Mutating a nanobody against a zinc ribbon domain-containing protein

The target is a zinc ribbon domain-containing protein from Flavobacteriaceae: MKELYPELIDYIFQYFWKYYSETERKAIDHNFGAVKFGKYPDNTHPKIDEVKKRFLTTDNEVLKLLENGYSEFIKNTAIRIFNEHGNELELNLCPKCEKIARTPKAKQCRFCGNDWH

The starting nanobody, numbered sequentially like the target, is: EVQLVESGGGLVQPGGSLTLSCAASGSDLRFYPMAWYRQAPGKKRELVAGITHLHRTDYMDSVKGRFTISRDNAKNSVYLQMNSLRAEDTAVYYCAAVRDVPPGELYWGQGTLVTVSS

Predicted starting complex, target first:
């Protein structure tokens, strides 16, 4: 498995969400459920339990993606996308140093300062 | 160490508007779900709105149509636009983010006070 540099990992995860698998999308939804139903003493109302089922899963495939933390999930997701779709990714690379720009529309390199407006 | 800093609270008349901001530092949270909670005096802290990095949102029923959560991933920031404010919206508002480890726990800001009064 290739190891990508952090800025490229972030770029891929942020801008190539169309390549997320169904299991990865469910993992993102599961993590969102934690925000909605974080551990407060007063979260035991029956209607809250019904809404929890909508966002939180017992699917072991999904939970396995999250077992080492959400930051590892982001990294593993970006690596999978790069390995399976790398030649399809339209990456905004600096024409001088070939490192990834901050955004798809950026015209200045965050690494070497090159400007290609 | 993650720090969440809220701003934008204040005194406003009923029917008025405020925009709350939350800046995150100490960790890259741009891909994590974030939320606004509030706590009125003598009441439990409750979820107001949440947002994913893909801009999916959820709102408590009493604020739907009046409040809008948004985020700017480049600035590692989340916002709450509050319109048509009512006295019952008076509370300390807290920014929250999901911790990486253990999953399912939250980081909290210090809070910003919103008072809706004539």
């Amino acid at each position: 498995m290739k190891e990508l540099y952090p800025e490229l990992i972030d770029y891929i995860f942020q801008y190539f969400w169309k390549y997320y698998s169904e299991t990865e999308r469910k993992a993102i939804d599961h993590n969102f459920g934690a925000v909605k139903f974080g551990k407060y003493p007063d979260n035991t109302h029956p209607k809250i339990d019904e809404v929890k089922k909508r966002f939180l899963t017992t699917d072991n495939e999904v939970l396995k993606l999250l077992e080492n933390g959400y930051s590892e999930f982001i990294k593993n997701t970006a690596i999978r996308i790069f390995n399976e779709h790398g030649n399809e990714l339209e990456l905004n690379l600096c024409p001088k140093c070939e490192k990834i720009a901050r955004t798809p529309k950026a015209k200045q390199c965050r690494f070497c300062g090159n400007d290609w407006h | 160490e993650v720090q969440l800093v809220e701003s934008g609270g204040g005194l406003v008349q009923p029917g008025g508007s405020l925009t709350l901001s939350c800046a995150a530092s100490g960790s890259d949270l741009r891909f994590y779900p974030m939320a606004w909670y509030r706590q009125a005096p003598g009441k439990k802290r409750e979820l107001v709105a949440g947002i994913t990095h893909l801009h999916r949102t959820d709102y408590m029923d009493s604020v739907k149509g009046r409040f809008t959560i948004s985020r700017d991933n480049a600035k590692n920031s989340v916002y709450l636009q509050m319109n048509s404010l009512r006295a019952e919206d008076t509370a300390v508002y807290y920014c929250a983010a999901v911790r990486d480890v253990p999953p399912g726990e939250l980081y909290w800001g210090q809070g910003t006070l919103v008072t809706v009064s004539s």

All structures and outcomes here are computed rather than measured, and real binding may differ.

The first variant changes phenylalanine 31 to asparagine in CDR1, leucine 54 to phenylalanine in CDR2 and leucine 106 to phenylalanine in CDR3. The combination is predicted to be harmful relative to the parent, the best design so far. In the parent, Phe31 lies against the target's Asp10, Phe13, Gln14 and Ile74, while Leu54 meets target Trp17 and Leu106 meets target Val35. The variant cannot be placed reliably on the target, and no single mutation can be blamed.

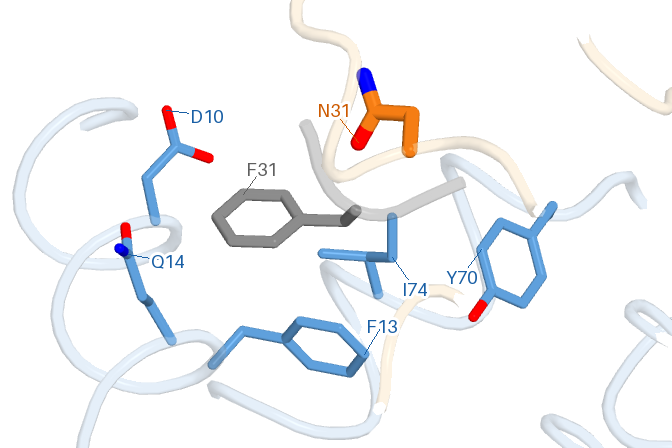
Phenylalanine 31 (gray) to asparagine (orange), overlaid on the parent's pose, with target Asp10, Phe13, Gln14, Tyr70 and Ile74 (blue). In every panel, a dashed line is a polar contact in that particular model; the text follows the consensus of the predictions, so the two can differ.

Mutating proline 103 to leucine in CDR3 is computed to be unfavorable. The proline only grazes target Leu66, so lost contact hardly explains why the variant has no dependable binding mode. Proline restricts the backbone, and it may help shape this loop.

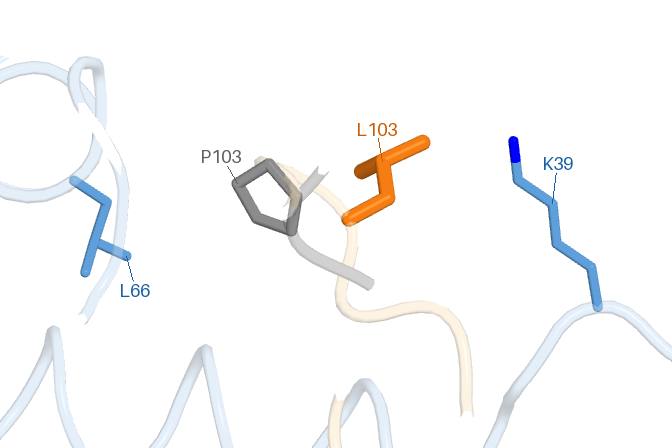
Proline 103 to leucine, overlaid on the parent's pose, with target Lys39 and Leu66.

Histidine 53 to valine, in CDR2, is predicted to be very harmful. The histidine rests against target Phe13 and Ile28 and hydrogen bonds to target Tyr20. Valine is shorter and its side chain cannot form that bond, which may be why no convincing complex emerges.

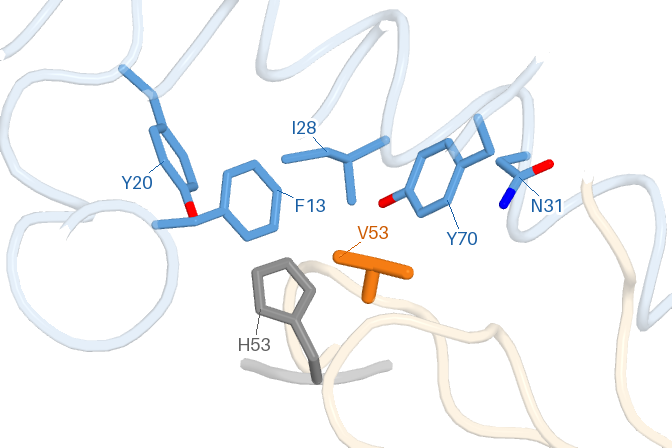
Histidine 53 to valine, overlaid on the parent's pose, with target Phe13, Tyr20 and Ile28.

In CDR1, proline 33 to glutamate is computed to be strongly unfavorable. Pro33 sits against Asn31, Phe32 and Val35 of a target helix, whereas the variant's placement is uncertain. A long, charged side chain probably fits this largely nonpolar surface poorly.

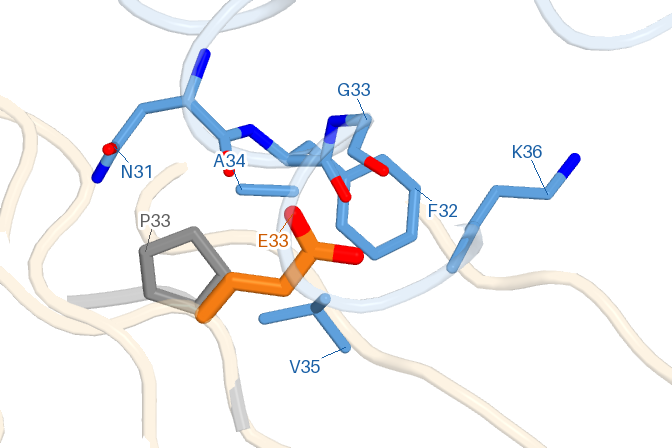
Proline 33 to glutamate, overlaid on the parent's pose, with target Asn31, Phe32 and Val35.

Changing alanine 35 to tryptophan in CDR1 is predicted to be harmless, though no improvement. Alanine just reaches target Val35, while tryptophan contacts both it and target Phe32, and the nanobody shifts. Binder Arg30 trades its salt bridge with target Asp10 for a hydrogen bond to target Tyr15, and binder Tyr37 loses its bond to the target backbone. Gains and losses appear to cancel, and the parent stays.

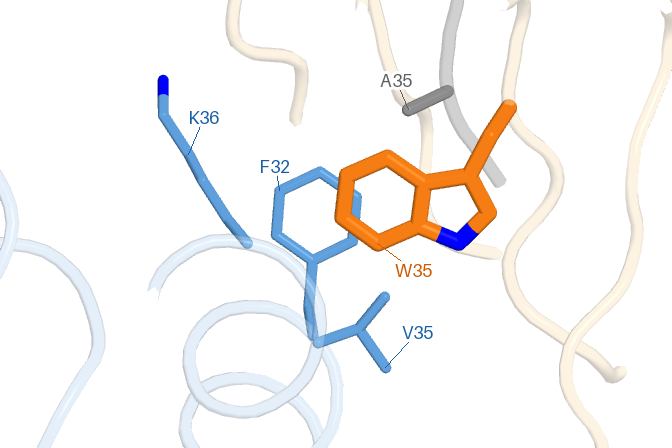
Alanine 35 to tryptophan, with target Phe32, Val35 and Lys36.

Isoleucine 51 to arginine, in CDR2, is predicted to be helpful. Either side chain only brushes target Phe32, so any benefit seems indirect. Binder Ala35 gains contact with target Val35 and binder Arg56 with target Phe32, while binder Asp100 moves its packing from target Ser71 to Gly69. This variant becomes the parent.

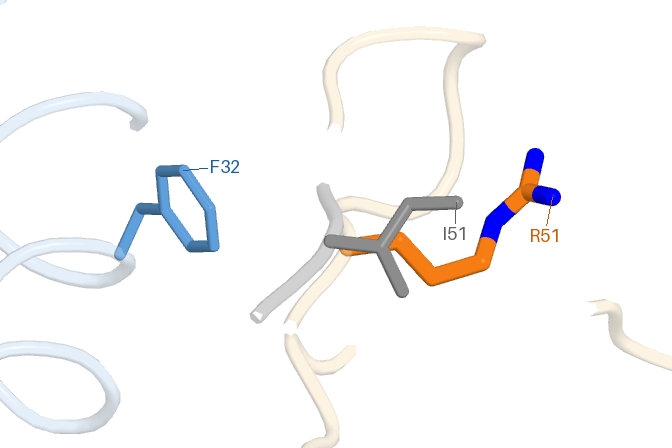
Isoleucine 51 to arginine, with target Phe32.

The CDR2 mutation aspartate 58 to phenylalanine is computed to be unfavorable. Aspartate forms a salt bridge with target Lys36. The ring still lies against that lysine, but nonpolar contact apparently does not make up for the lost charge pairing.

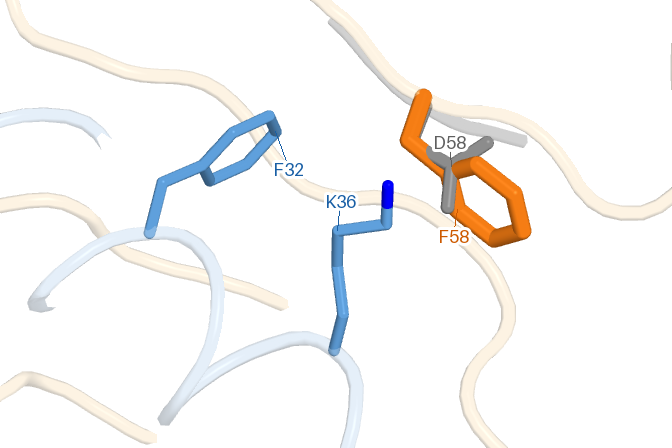
Aspartate 58 to phenylalanine, with target Phe32 and Lys36.

Threonine 52 to isoleucine, also in CDR2, is predicted to be very harmful. Threonine leans on target Phe32, and the variant has no reliable fit. Isoleucine would ordinarily suit an aromatic neighbor, so the contacts do not explain this result.

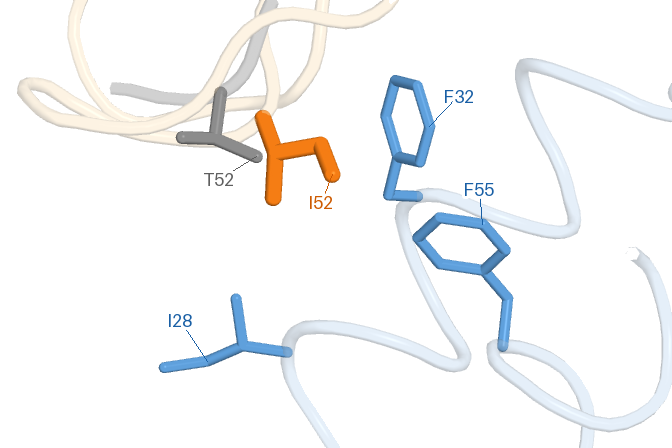
Threonine 52 to isoleucine, with target Ile28, Phe32 and Phe55.

Mutating phenylalanine 31 to tyrosine is computed to be strongly unfavorable. The only addition is a hydroxyl, yet the modelled complex becomes uncertain. The site formed by target Asp10, Phe13, Gln14 and Ile74 may offer neither room nor a hydrogen bond partner at the tip of the ring.

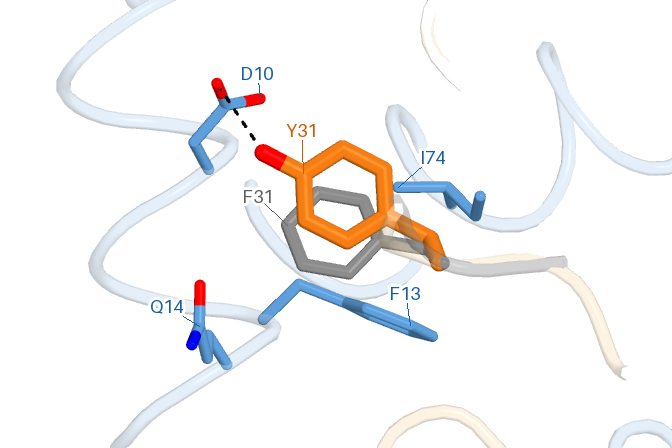
Phenylalanine 31 to tyrosine, with target Asp10, Phe13, Gln14 and Ile74.

With threonine 52 to glutamate, the predicted effect is neutral. Glutamate keeps the contact with target Phe32, perhaps through its methylene groups, while binder Val98 loses contact with target Ala34. Position 52 can therefore hold a longer side chain, but the parent keeps threonine.

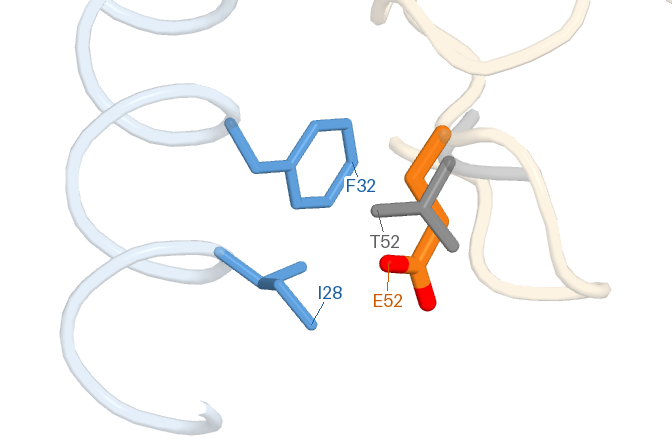
Threonine 52 to glutamate, with target Ile28 and Phe32.

The next variant combines arginine 30 to serine in CDR1 with threonine 52 to isoleucine and histidine 53 to leucine, and is predicted to be harmful. Ser30 gives up the salt bridge with target Asp10 and only skims target Gln14. Leu53 still meets target Phe13 and Ile28 but cannot hydrogen bond to Tyr20. Binder Phe31 and Pro33 also lose some packing, although other contacts form. The missing polar interactions are plausible causes, but their effects cannot be separated. Ile52 does sit against target Phe32 here, so its fit seems to depend on its neighbors.

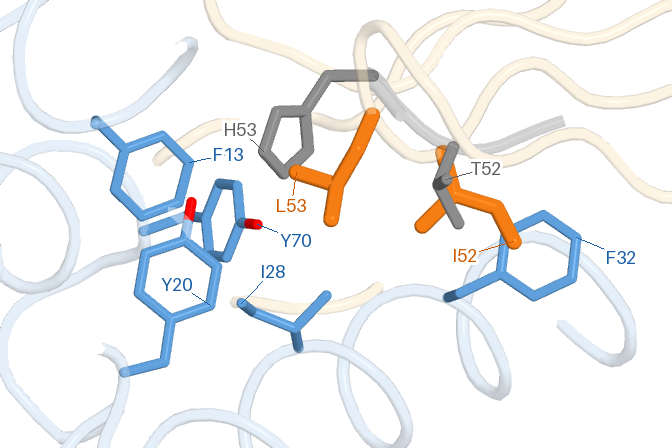
Histidine 53 to leucine and threonine 52 to isoleucine, with target Phe13, Tyr20, Ile28 and Phe32.

Together, phenylalanine 31 to lysine, threonine 52 to tyrosine and aspartate 58 to glutamine are computed to be strongly unfavorable. They put a charge where a ring met target Phe13 and Ile74, add bulk beside target Phe32 and remove the charge paired with target Lys36. Any of these could account for the lack of a credible complex.

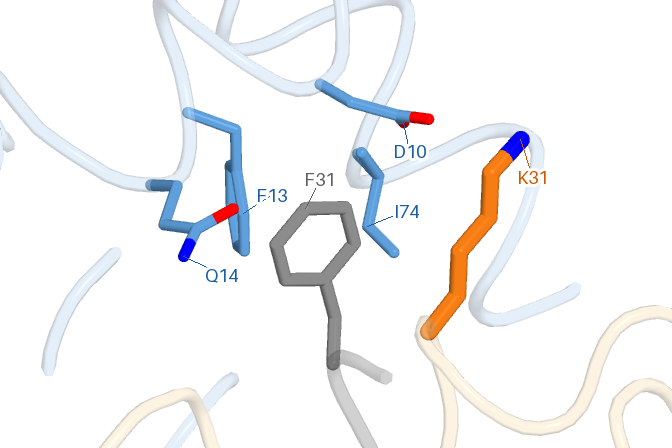
Phenylalanine 31 to lysine, with target Asp10, Phe13, Gln14 and Ile74.

Proline 33 to tyrosine is predicted to be very harmful. As with glutamate, the nanobody finds no well-defined position. Both replacements are larger than proline and free its backbone, suggesting that the surface around target Asn31 and Phe32 suits a compact, rigid residue.

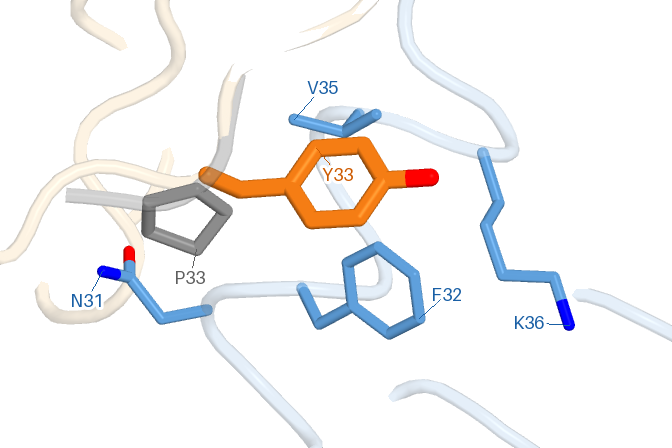
Proline 33 to tyrosine, overlaid on the parent's pose, with target Asn31, Phe32 and Val35.

In CDR3, aspartate 100 to lysine is computed to be highly unfavorable. Aspartate hydrogen bonds to the backbone of target Tyr70 and Ser71 and to the serine side chain. These residues begin a helix, where exposed amide groups generally welcome a negative charge. Lysine's side chain cannot accept such bonds, a likely reason the variant has no trustworthy placement.

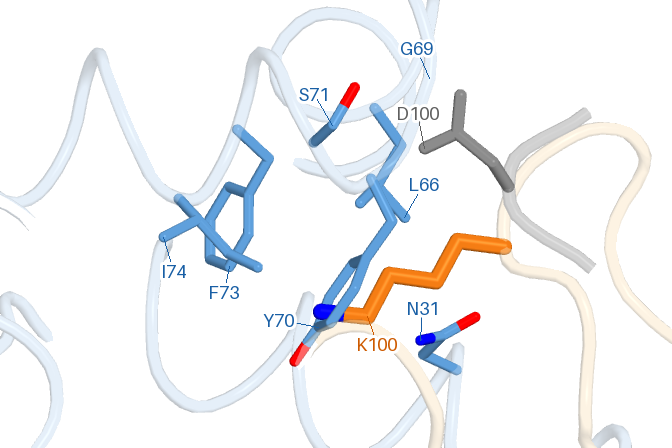
Aspartate 100 to lysine, overlaid on the parent's pose, with target Gly69, Tyr70 and Ser71.

Changing glycine 104 to leucine in CDR3 is predicted to be helpful. Glycine makes only a glancing contact with target Ala34, whereas leucine reaches target Leu56, probably burying more nonpolar surface. Binder Pro33 also gains contact with target Tyr70, and binder Tyr37 bonds to the backbone of target Lys36, although binder Arg30 loses its packing against target Asp10. Leu104 joins Arg51 in the new parent.

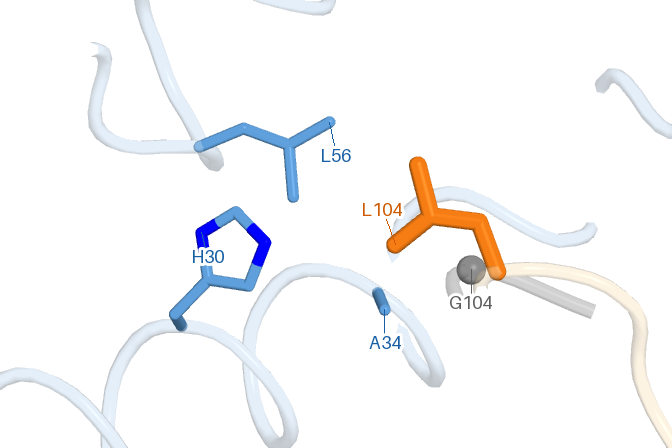
Glycine 104 to leucine, with target His30, Ala34 and Leu56.

A variant carrying tyrosine 32 to asparagine in CDR1, threonine 52 to isoleucine and histidine 53 to phenylalanine is computed to be strongly unfavorable. In the parent, Tyr32 lies against target Tyr70 and Ile74, Thr52 meets target Ile28 and Phe32, and His53 bonds to target Tyr20. The new arrangement is too uncertain to read. Earlier variants cast suspicion on positions 52 and 53, but this one isolates neither.

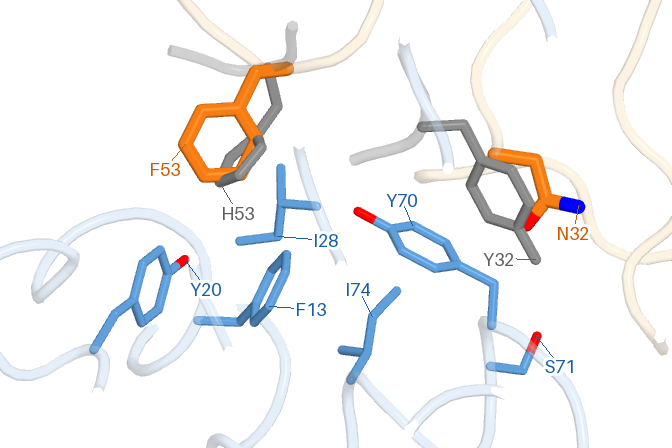
Histidine 53 to phenylalanine and tyrosine 32 to asparagine, with target Phe13, Tyr20, Tyr70 and Ile74.

Alanine 35 to tyrosine is predicted to be very harmful. Alanine now sits against target Val35, and the variant yields no reliable complex. Crowding is possible, but size alone is not the explanation, since tryptophan is tolerated in the starting design with a shift in pose.

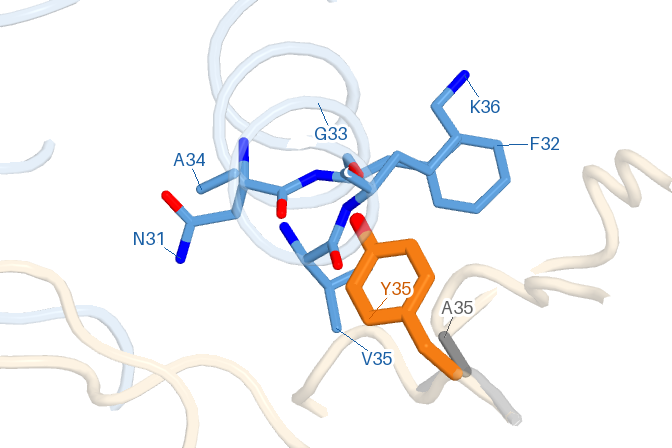
Alanine 35 to tyrosine, overlaid on the parent's pose, with target Phe32, Val35 and Lys36.

Combining tyrosine 32 to asparagine, arginine 51 to isoleucine and, in CDR3, valine 101 to arginine is computed to be favorable. Asn32 keeps the contact with target Tyr70 but loses those with target Ile74 and the Ser71 backbone. Ile51, like the arginine, scarcely meets target Phe32. Arg101 reaches target Asn68, where valine had no steady partner. Binder Pro102 now meets target Glu67, binder Arg30 regains its packing against target Asp10, and binder Asp28 no longer sits near that like charge. Wider CDR3 contact and less repulsion may explain the gain, but the credit belongs to the set, which is carried forward.

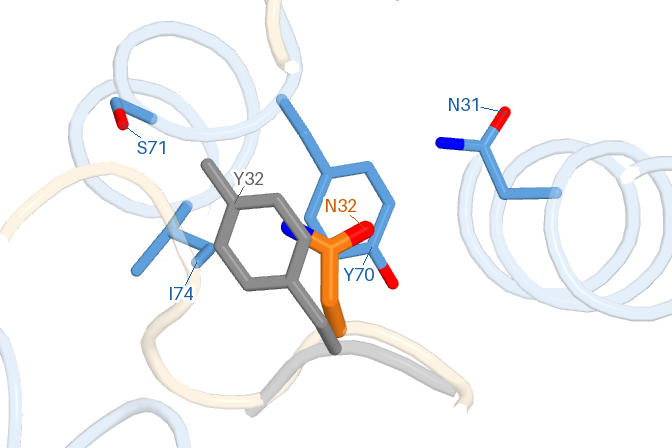
Tyrosine 32 to asparagine, with target Asn31, Tyr70, Ser71 and Ile74.

This variant is the best overall and is predicted to be far better than the start. With position 51 back to isoleucine, it differs by tyrosine 32 to asparagine, valine 101 to arginine and glycine 104 to leucine.

Its sequence is: EVQLVESGGGLVQPGGSLTLSCAASGSDLRFNPMAWYRQAPGKKRELVAGITHLHRTDYMDSVKGRFTISRDNAKNSVYLQMNSLRAEDTAVYYCAAVRDRPPLELYWGQGTLVTVSS

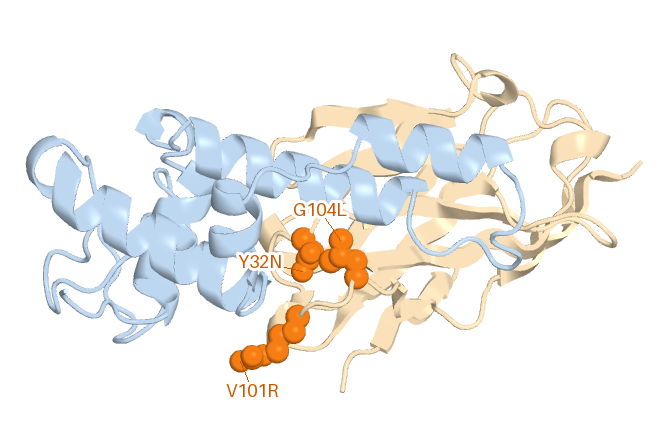
The whole final complex, with the target pale blue, the binder pale orange and the side chains that differ from the start as orange spheres.

Against this target, the predictions favor a binder that keeps a closely fitted core. That means an unsubstituted phenyl ring at 31 against target Phe13 and Ile74, a compact proline at 33 against target Asn31 and Phe32, and a histidine at 53 that both packs and hydrogen bonds to target Tyr20. They also favor aspartate at 100 for the helix beginning at target Tyr70, and aspartate at 58 opposite target Lys36. Arginine at 30 pairs with target Asp10, though its contribution is never isolated.

The predicted room for improvement lies mainly in CDR3. Leucine is favored at 104, where it meets target His30 and Ala34 in the final model, and arginine at 101 is favored in company with Asn32 and Ile51. Position 52 accepts threonine or glutamate. The predictions argue against isoleucine at 52, tyrosine at 31 or 35, leucine in place of Pro103, larger residues at 33, and giving up the polar interactions at 53, 58 or 100.